Editing a minibinder against the hydrogenase assembly protein HypC

Target, bacterial HypC: MCLAVPMKVIEINGSLGMGEVGGVKREINLMLLSDIKIGEYVIVHAGSAIQKLDEAEAEKTLSLLREMVEKTNYFPSELLCMNYQ

Starting binder, 94 residues: DKEEEAYRRMLTRRLYSRLKYLSPELGERFIRELRRARSFREAYDVVLSFAREFIDEVAEGRYRGYSHEDIREILMDFMELLILILIVRKRANQ

Modelled complex:
């Protein structure tokens, strides 16, 4: 099962970009959103950014993910399950 | 919308059930505090707080008698619920 996952946009190239989650970088499709800028946060599902997120809230969720990985060694591979992987 | 709300309620019930299996005390506190939340913001903060508490307890070895899958399922339910609340909150605030 693929979860929708928050990612930070770190690169933009036309309708494509790069997102980052938990230290992992993935190509994302930005075609469904307008006015996305580097440094903003999006929800990614099946390789496509579907919704822009508030920075403070996105960082709280990503911070929890980092804590989970660091403290427990559980890596939620479902968060990285994109149909294009 | 009704389908998203139904899914959120199912996910909450599943997480509560799984938490209660490992720690009845943690599960009961979780659901009690979540029921007191009066906004998606407050619900998010409750879920985040309990997720952190659970992560710390796992790190301390409190659940060594349980399978990796039992622990993994709870961690994933926490993450899924947090993400769902973020999505629903953004849409409600359009």
């Amino acid at each position: 099962m693929c979860l929708a996952v928050p990612m930070k946009v770190i690169e933009i190239n036309g309708s494509l970009g790069m997102g980052e989650v938990g230290g992992v970088k993935r190509e994302i499709n930005l075609m469904l959103l307008s006015d996305i800028k580097i440094g903003e946060y999006v929800i990614v599902h099946a390789g496509s950014a579907i919704q822009k997120l508030d920075e403070a809230e996105a960082e709280k969720t990503l911070s929890l993910l980092r804590e989970m990985v660091e403290k427990t060694n559980y890596f939620p591979s479902e968060l990285l399950c994109m149909n294009y992987q | 919308d009704k389908e998203e709300e139904a899914y959120r309620r199912m996910l909450t019930r599943r997480l509560y059930s799984r938490l209660k299996y490992l720690s009845p005390e943690l599960g009961e506190r979780f659901i009690r505090e979540l029921r007191r939340a009066r906004s998606f913001r407050e619900a998010y903060d409750v879920v985040l707080s309990f997720a952190r508490e659970f992560i710390d307890e796992v790190a301390e070895g409190r659940y060594r008698g349980y399978s990796h899958e039992d622990i993994r399922e709870i961690l994933m339910d926490f993450m899924e619920l947090l993400i769902l609340i973020l999505i629903v909150r953004k849409r409600a605030n359009q």

The binder meets HypC through helices 3 and 4. The site includes a target helix running from Glu57 to Lys71, the stretch around Tyr74 that follows it, the N-terminal loop, and strand residues Ile43 and Gln51. All structures and outcomes here are computational predictions of the interface, not measurements.

Each mutant is compared with the parent sequence, meaning the best design so far. Residues belong to the binder unless marked as the target's.

Mutant 1. Leu75 to Ser, Met76 to Ser and Arg89 to Ile modify the binder, and its predicted affinity falls sharply. Ser75 keeps target Met68 but loses target Tyr74, Ser76 only grazes target Pro76 and Glu78, and Ile89 gives up a salt bridge to target Glu57. Lost hydrophobic packing is a plausible cause. The parent stays.

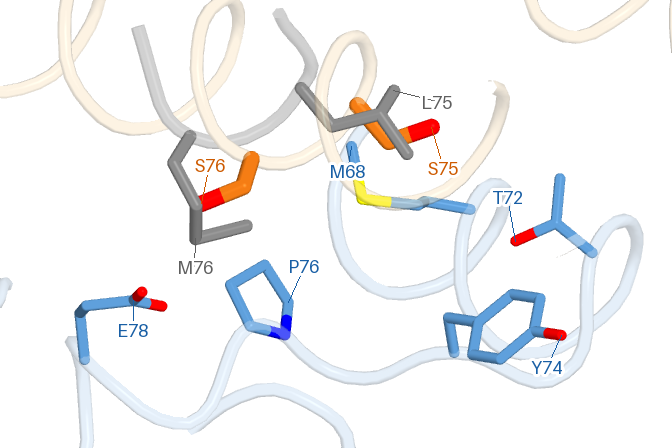
Met76 to Ser and Leu75 to Ser near target Met68, Tyr74 and Pro76, with old side chains gray, new ones orange and target residues blue. Dashes in these pictures mark polar contacts in a single prediction; the text goes by what most predictions agree on, which may be fewer bonds.

Mutant 2. Ile74 to Val, Met79 to Leu and Arg89 to Glu are together predicted to be neutral for binding. Position 74 makes no lasting contact, and Leu79 trades target Leu64 and Met68 for target Leu3 and Pro76. Glu89 puts like charge beside target Glu57, which suggests the old salt bridge is dispensable. Nothing is kept.

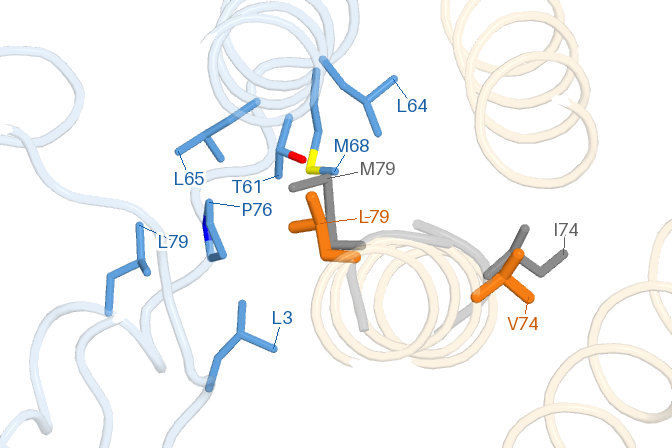
Met79 to Leu and Ile74 to Val, with target Leu3, Leu64, Met68 and Pro76.

Mutant 3. With Ala59 to Glu, Met76 to Asn and Arg91 to Tyr in place, modelled binding is about the same as the parent's. Glu59 still rests on target Lys71, and Tyr91 finds no partner. Asn76 hydrogen-bonds to target Tyr74 while His68 and Ile71 let go of it, perhaps an even trade. The parent stands.

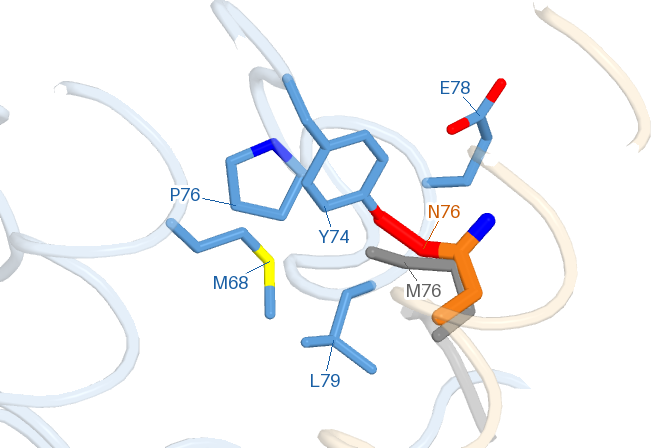
Met76 to Asn, with target Tyr74, Pro76 and Glu78.

Mutant 4. Adding Arg72 to Ser and Met76 to Ala should make binding no different. Ser72 still touches target Tyr74 but loses the salt bridge to target Glu78, and Ala76 is out of contact. Neither long side chain seems essential here. Both edits are dropped.

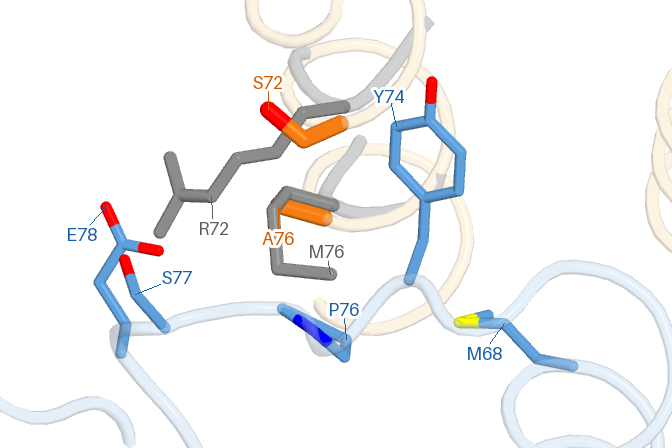
Arg72 to Ser and Met76 to Ala, with target Tyr74, Pro76 and Glu78.

Mutant 5. If Tyr44 to Glu and Met76 to Lys are introduced, binding is likely to be better. Glu44, in helix 3, exchanges hydrogen bonds to target Thr61 for a salt bridge to target Lys60. Lys76, in helix 4, moves from target Pro76 and Glu78 to target Leu79 and Cys81, and Leu75 also reaches target Leu79. Either charge pairing or the new packing could explain the gain. This becomes the parent.

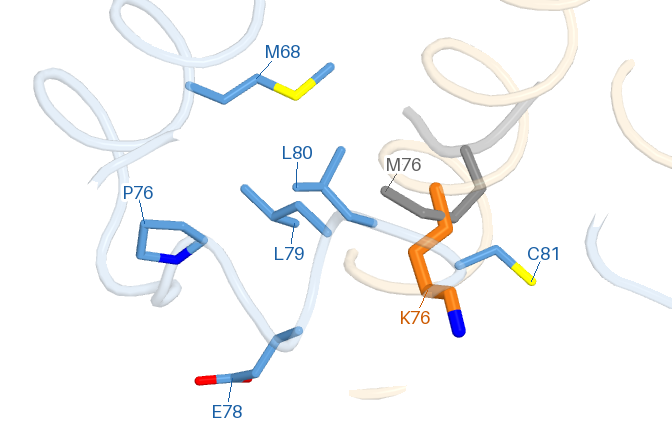
Met76 to Lys, with target Pro76, Glu78, Leu79 and Cys81.

Mutant 6. Ser17 to Glu, Asp56 to Asn and Met79 to Leu go in, and computed affinity holds steady. Position 17 is off the interface. Asn56 turns a salt bridge to target Lys71 into a hydrogen bond, but also removes a like charge near target Glu67, so the effects may cancel. Leu79 leaves target Leu64, Leu65 and Met68 for target Leu79. The parent is unchanged.

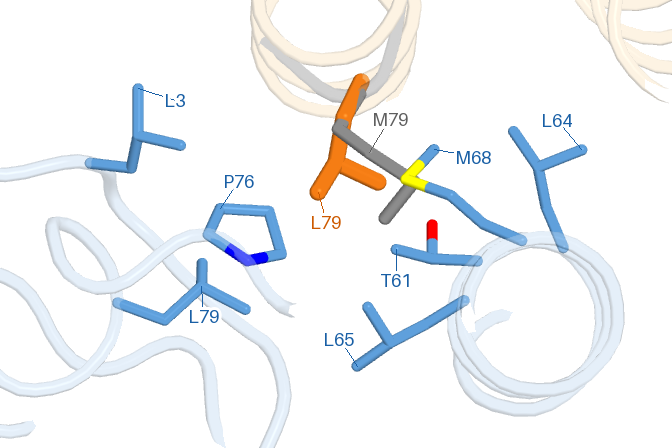
Met79 to Leu, with target Leu64, Leu65, Met68 and Leu79.

Mutant 7. Leu48 to Ile with Ile87 to Leu is expected to be neutral for binding. Ile48 keeps target Lys60 but loses target Leu64, while Leu87 keeps target Ile43 but loses target Leu3. Both positions seem to tolerate a reshaped aliphatic side chain. Neither edit is retained.

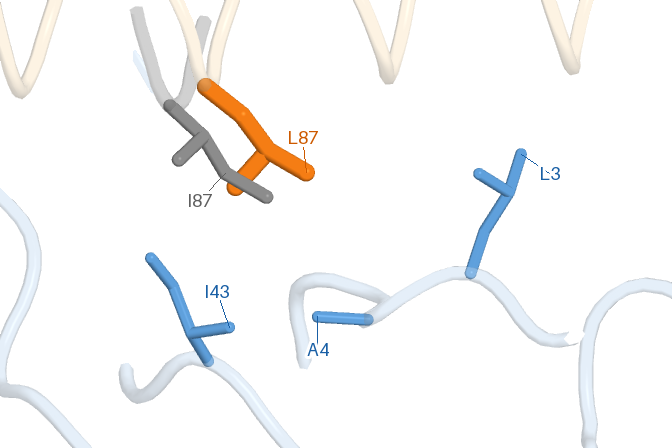
Ile87 to Leu, with target Leu3, Ala4 and Ile43.

Mutant 8. With Glu44 to Pro, Arg52 to His and Lys90 to Tyr, predicted binding is much weaker than the parent's. Salt bridges to target Lys60, Glu67 and Glu57, respectively, disappear. His52 still hydrogen-bonds to target Glu67, and Tyr90 lies along target Gln51 to Asp54, apparently without compensating. Proline may also strain helix 3. The parent stays.

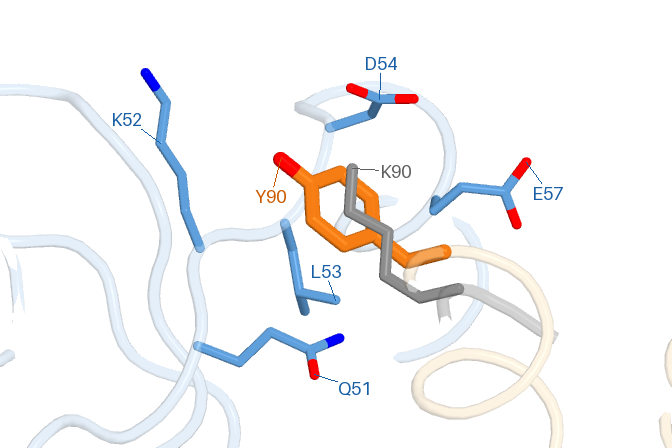
Lys90 to Tyr, with target Gln51, Lys52, Leu53, Asp54 and Glu57.

Mutant 9. Adding Tyr7 to Val, Arg52 to Ser and Leu84 to Met should make binding far weaker. Val7, in helix 1, loses a hydrogen bond to the backbone of target Met1, and Met84 leaves target Leu3. Ser52 hydrogen-bonds to target Glu67 but cannot form a salt bridge. Alongside mutant 8, this hints that Arg52 matters, though neither isolates it. The edits are discarded.

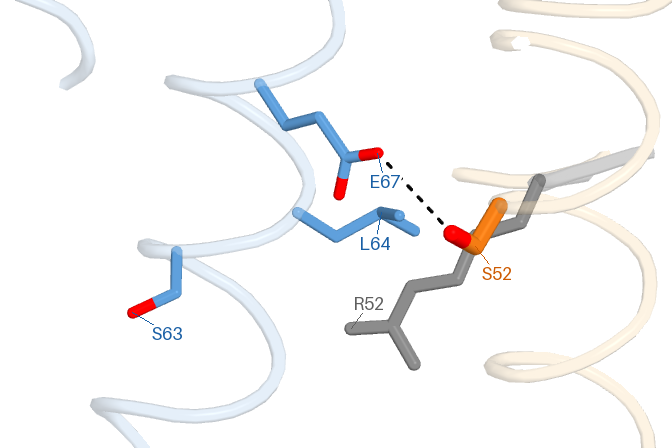
Arg52 to Ser, with target Ser63, Leu64 and Glu67.

Mutant 10. If His68 to Arg, Arg72 to Leu and Ile83 to Thr are made, binding is likely to improve. Arg68 keeps its hold on target Tyr74, adding a hydrogen bond to the backbone of target Asn73 and a salt bridge to target Glu78. Leu72 extends its packing to target Leu79. Thr83 shifts from target Ala4, Pro6 and Thr61 to target Ile43, while Met79 reaches target Val5 and Glu80 bonds to the backbone of target Leu3. The smaller threonine may let helix 4 settle closer. All three are carried forward.

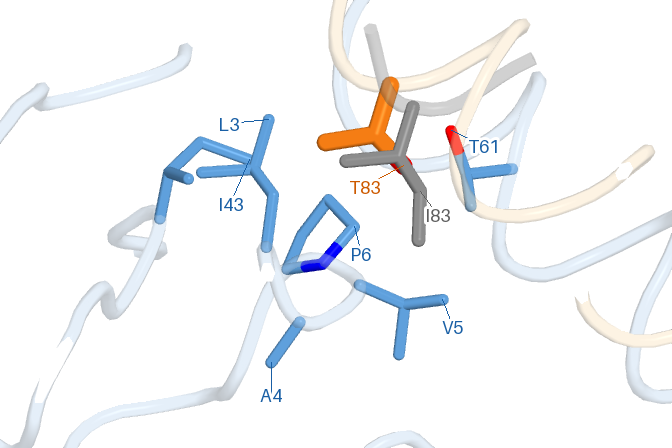
Ile83 to Thr, with target Ala4, Pro6, Ile43 and Thr61.

Mutant 11. Ile55 to Val and Lys90 to Glu alter the binder, and its modelled affinity stays level. Val55 keeps target Met68 and Lys71 but no longer reaches target Leu64 or Glu67. Glu90 replaces a salt bridge to target Glu57 with like charge. The contacts do not explain why this costs so little. The parent is retained.

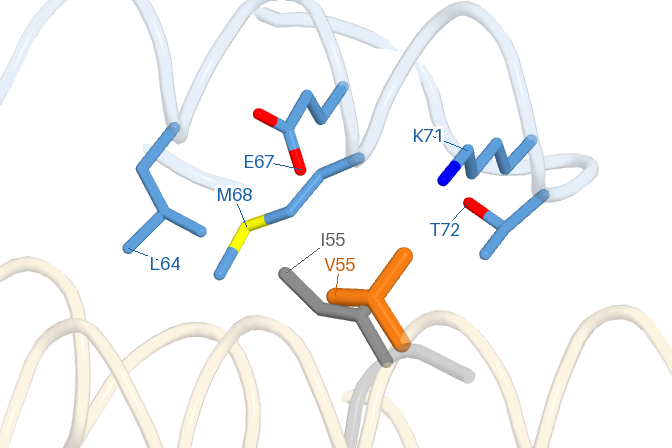
Ile55 to Val, with target Leu64, Glu67, Met68 and Lys71.

Mutant 12. Glu57 to Lys, Met79 to Leu and Arg89 to Met are jointly predicted to be favorable for binding. Lys57 makes no lasting contact, and Met89 removes a positive charge near target Lys60. Leu79 keeps methionine's partners, target Val5, Leu64, Leu65 and Met68, and adds target Leu79. Mutants 2 and 6 carried this leucine without a gain, so any benefit probably depends on its surroundings. This is the new parent.

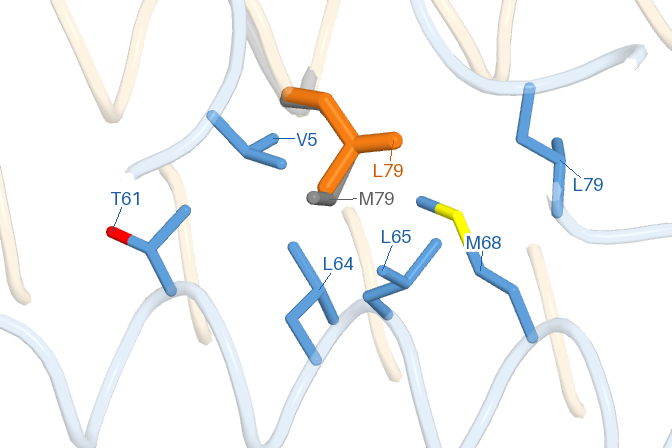
Met79 to Leu, with target Val5, Leu64, Leu65, Met68 and Leu79.

Mutant 13. With Arg41 to Trp and Arg68 to Trp, computed binding is far weaker than the parent's. Trp41 removes a like charge near target Lys60, which seems unlikely to hurt. Trp68 still holds target Tyr74 but loses the bond to target Asn73 and the salt bridge to target Glu78, making it the likelier cause. Neither is kept.

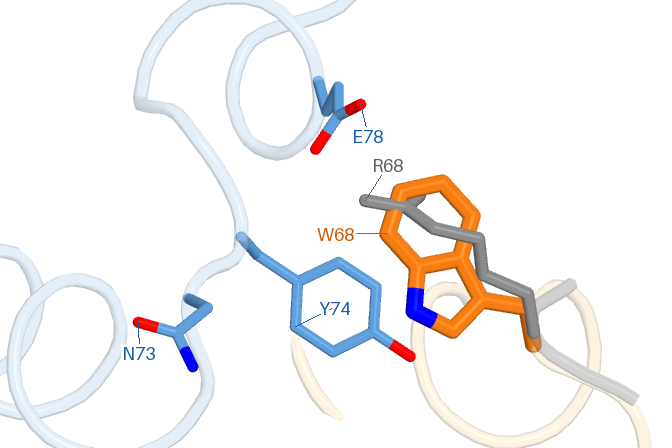
Arg68 to Trp, with target Asn73, Tyr74 and Glu78.

Mutant 14. Adding Leu75 to Trp, Leu84 to Arg and Leu86 to Gln should weaken binding. Trp75 gains target Leu65 but loses target Tyr74, and Arg68 loses its salt bridge, possibly displaced by the bulky ring. Arg84 leaves target Leu3. New hydrogen bonds from Gln86 to target Thr61 and the backbone of target Glu57 apparently fail to compensate. The parent stands.

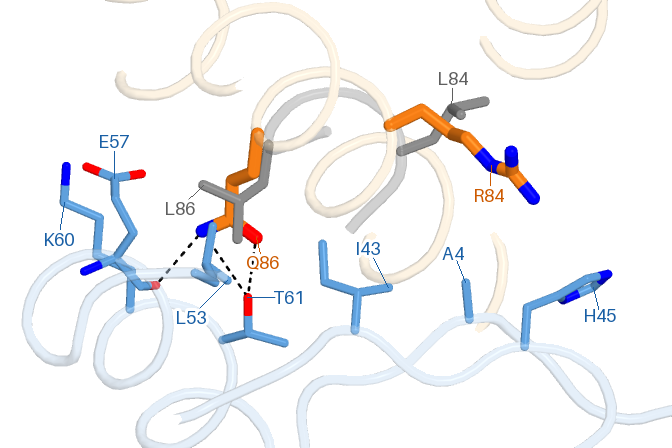
Leu86 to Gln and Leu84 to Arg, with target Leu53, Glu57 and Thr61.

Mutant 15. If Arg68 to His, Leu75 to His and Thr83 to Ile are made, binding is likely to be much poorer. His68 loses target Asn73 and Glu78. His75 keeps leucine's partners but puts a polar ring among largely hydrophobic groups. Ile83 returns to target Ala4, Pro6 and Thr61, while Leu79 loses target Val5. Any of these could contribute, and none is kept.

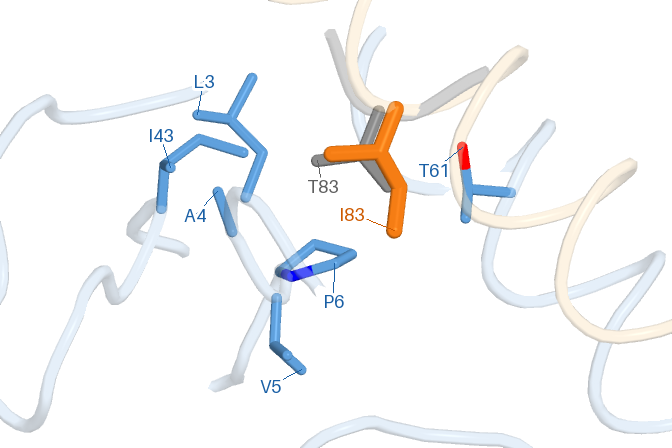
Thr83 to Ile, with target Ala4, Val5, Pro6, Ile43 and Thr61.

Mutant 16. Ser23 to Asp, Lys76 to Glu and Thr83 to Ile go in, and predicted affinity drops steeply. Loop position 23 is off the interface. Glu76 leaves target Leu79 for target Pro76 and Ser77, and Arg68 loses its bonds to target Asn73, Tyr74 and Glu78. Ile83 touches more of the target than threonine does, so extra contact alone seems no guarantee of a better fit. The parent stays.

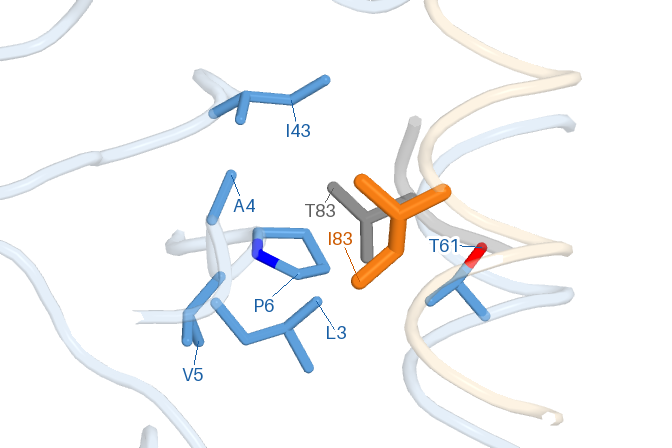
Thr83 to Ile, with target Ala4, Pro6, Ile43 and Thr61.

Mutant 17. Leu48 to Asp, Glu80 to Met and Thr83 to Leu are expected to be strongly unfavorable for binding. The binder shifts on the target: Asp48 leaves target Lys60 and Leu64 for the backbone of target Met1 and Cys2, Met80 loses the N-terminal loop, and Leu83 lands on target Met68. A charge beside target Leu64 may be a poor fit, but the movement obscures individual effects. The edits are dropped.

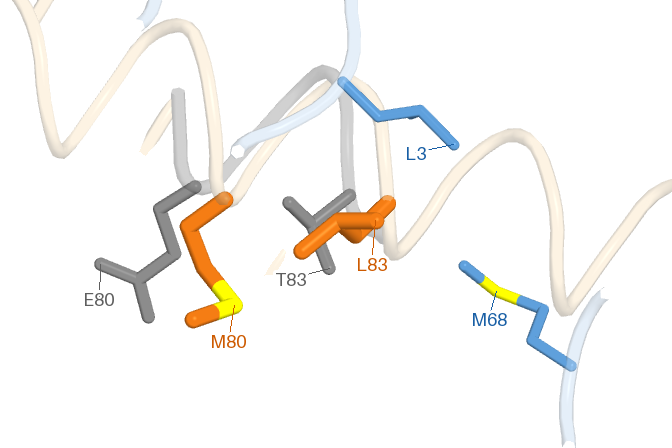
Thr83 to Leu and Glu80 to Met near target Leu3 and Met68, with the old binder overlaid on the new pose.

Mutant 18. With Leu48 to Tyr, Leu75 to Glu and Lys76 to Leu, modelled binding is much weaker than the parent's. Tyr48 loses target Leu64, Glu75 retains only target Met68, and Arg68 lets go of target Asn73 and Glu78. Leu76 does add target Leu3. A carboxylate in the hydrophobic spot at 75 is a likely liability. The parent is unchanged.

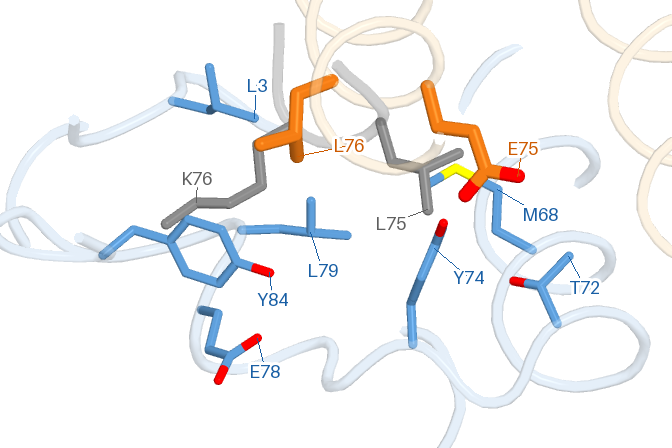
Leu75 to Glu and Lys76 to Leu, with target Leu3, Met68, Tyr74 and Leu79.

Mutant 19. Adding Tyr7 to Arg, Glu44 to Tyr and Arg68 to His should make binding far weaker. Arg7 moves from target Met1 to the backbone of target Cys2. Tyr44 regains target Thr61 at the expense of the salt bridge to target Lys60. His68 loses target Asn73 and only hydrogen-bonds to target Glu78. Hydrogen bonds seem to be poor substitutes for these charge pairs. Nothing is kept.

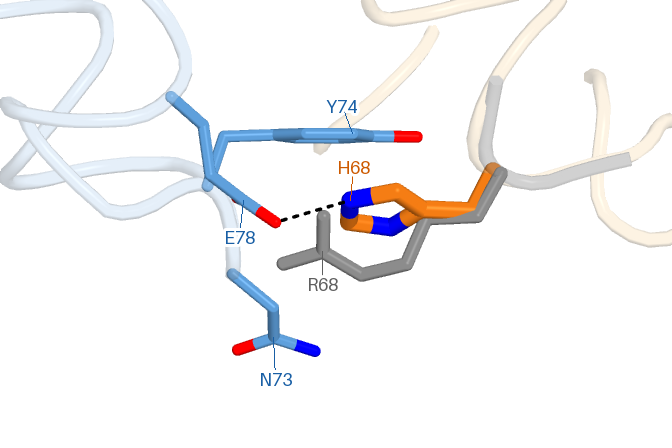
Arg68 to His, with target Asn73, Tyr74 and Glu78.

The best design overall is mutant 12, predicted to bind far better than the start and with a confidently modelled interface. It carries Glu44, Lys57, Arg68, Leu72, Lys76, Leu79, Thr83 and Met89.

Final sequence: DKEEEAYRRMLTRRLYSRLKYLSPELGERFIRELRRARSFREAEDVVLSFAREFIDKVAEGRYRGYSREDILEILKDFLELLTLILIVMKRANQ

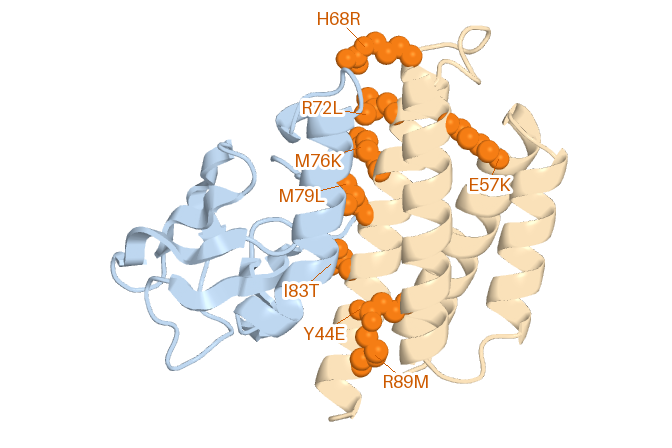
The final complex, with the target pale blue, the binder pale orange and side chains that differ from the start as orange spheres.

So what does HypC want? Edits always came in groups, so preferences at single positions are inferences. The predictions favor a hydrophobic center, with Leu48, Ile55, Leu75 and Leu79 covering target Leu64, Met68 and their neighbors, and Leu72 against target Tyr74. Leucine looks especially suitable at 75, where every mutant with a smaller, bulkier, polar or charged replacement fares worse.

Around that center, they favor Arg68 for target Asn73, Tyr74 and Glu78, Arg52 for target Glu67, and Glu44 for target Lys60. Lys76 suits target Leu79, although position 76 accepts some variety. Near the target's N-terminal loop, they favor keeping Tyr7, Glu80 and Leu84, with a small threonine at 83. Charges at 89 and 90 seem to matter less.

The predictions argue against losing the arginines at 52 and 68, placing acids at 48 or 75, and filling position 83 with a larger hydrophobic side chain.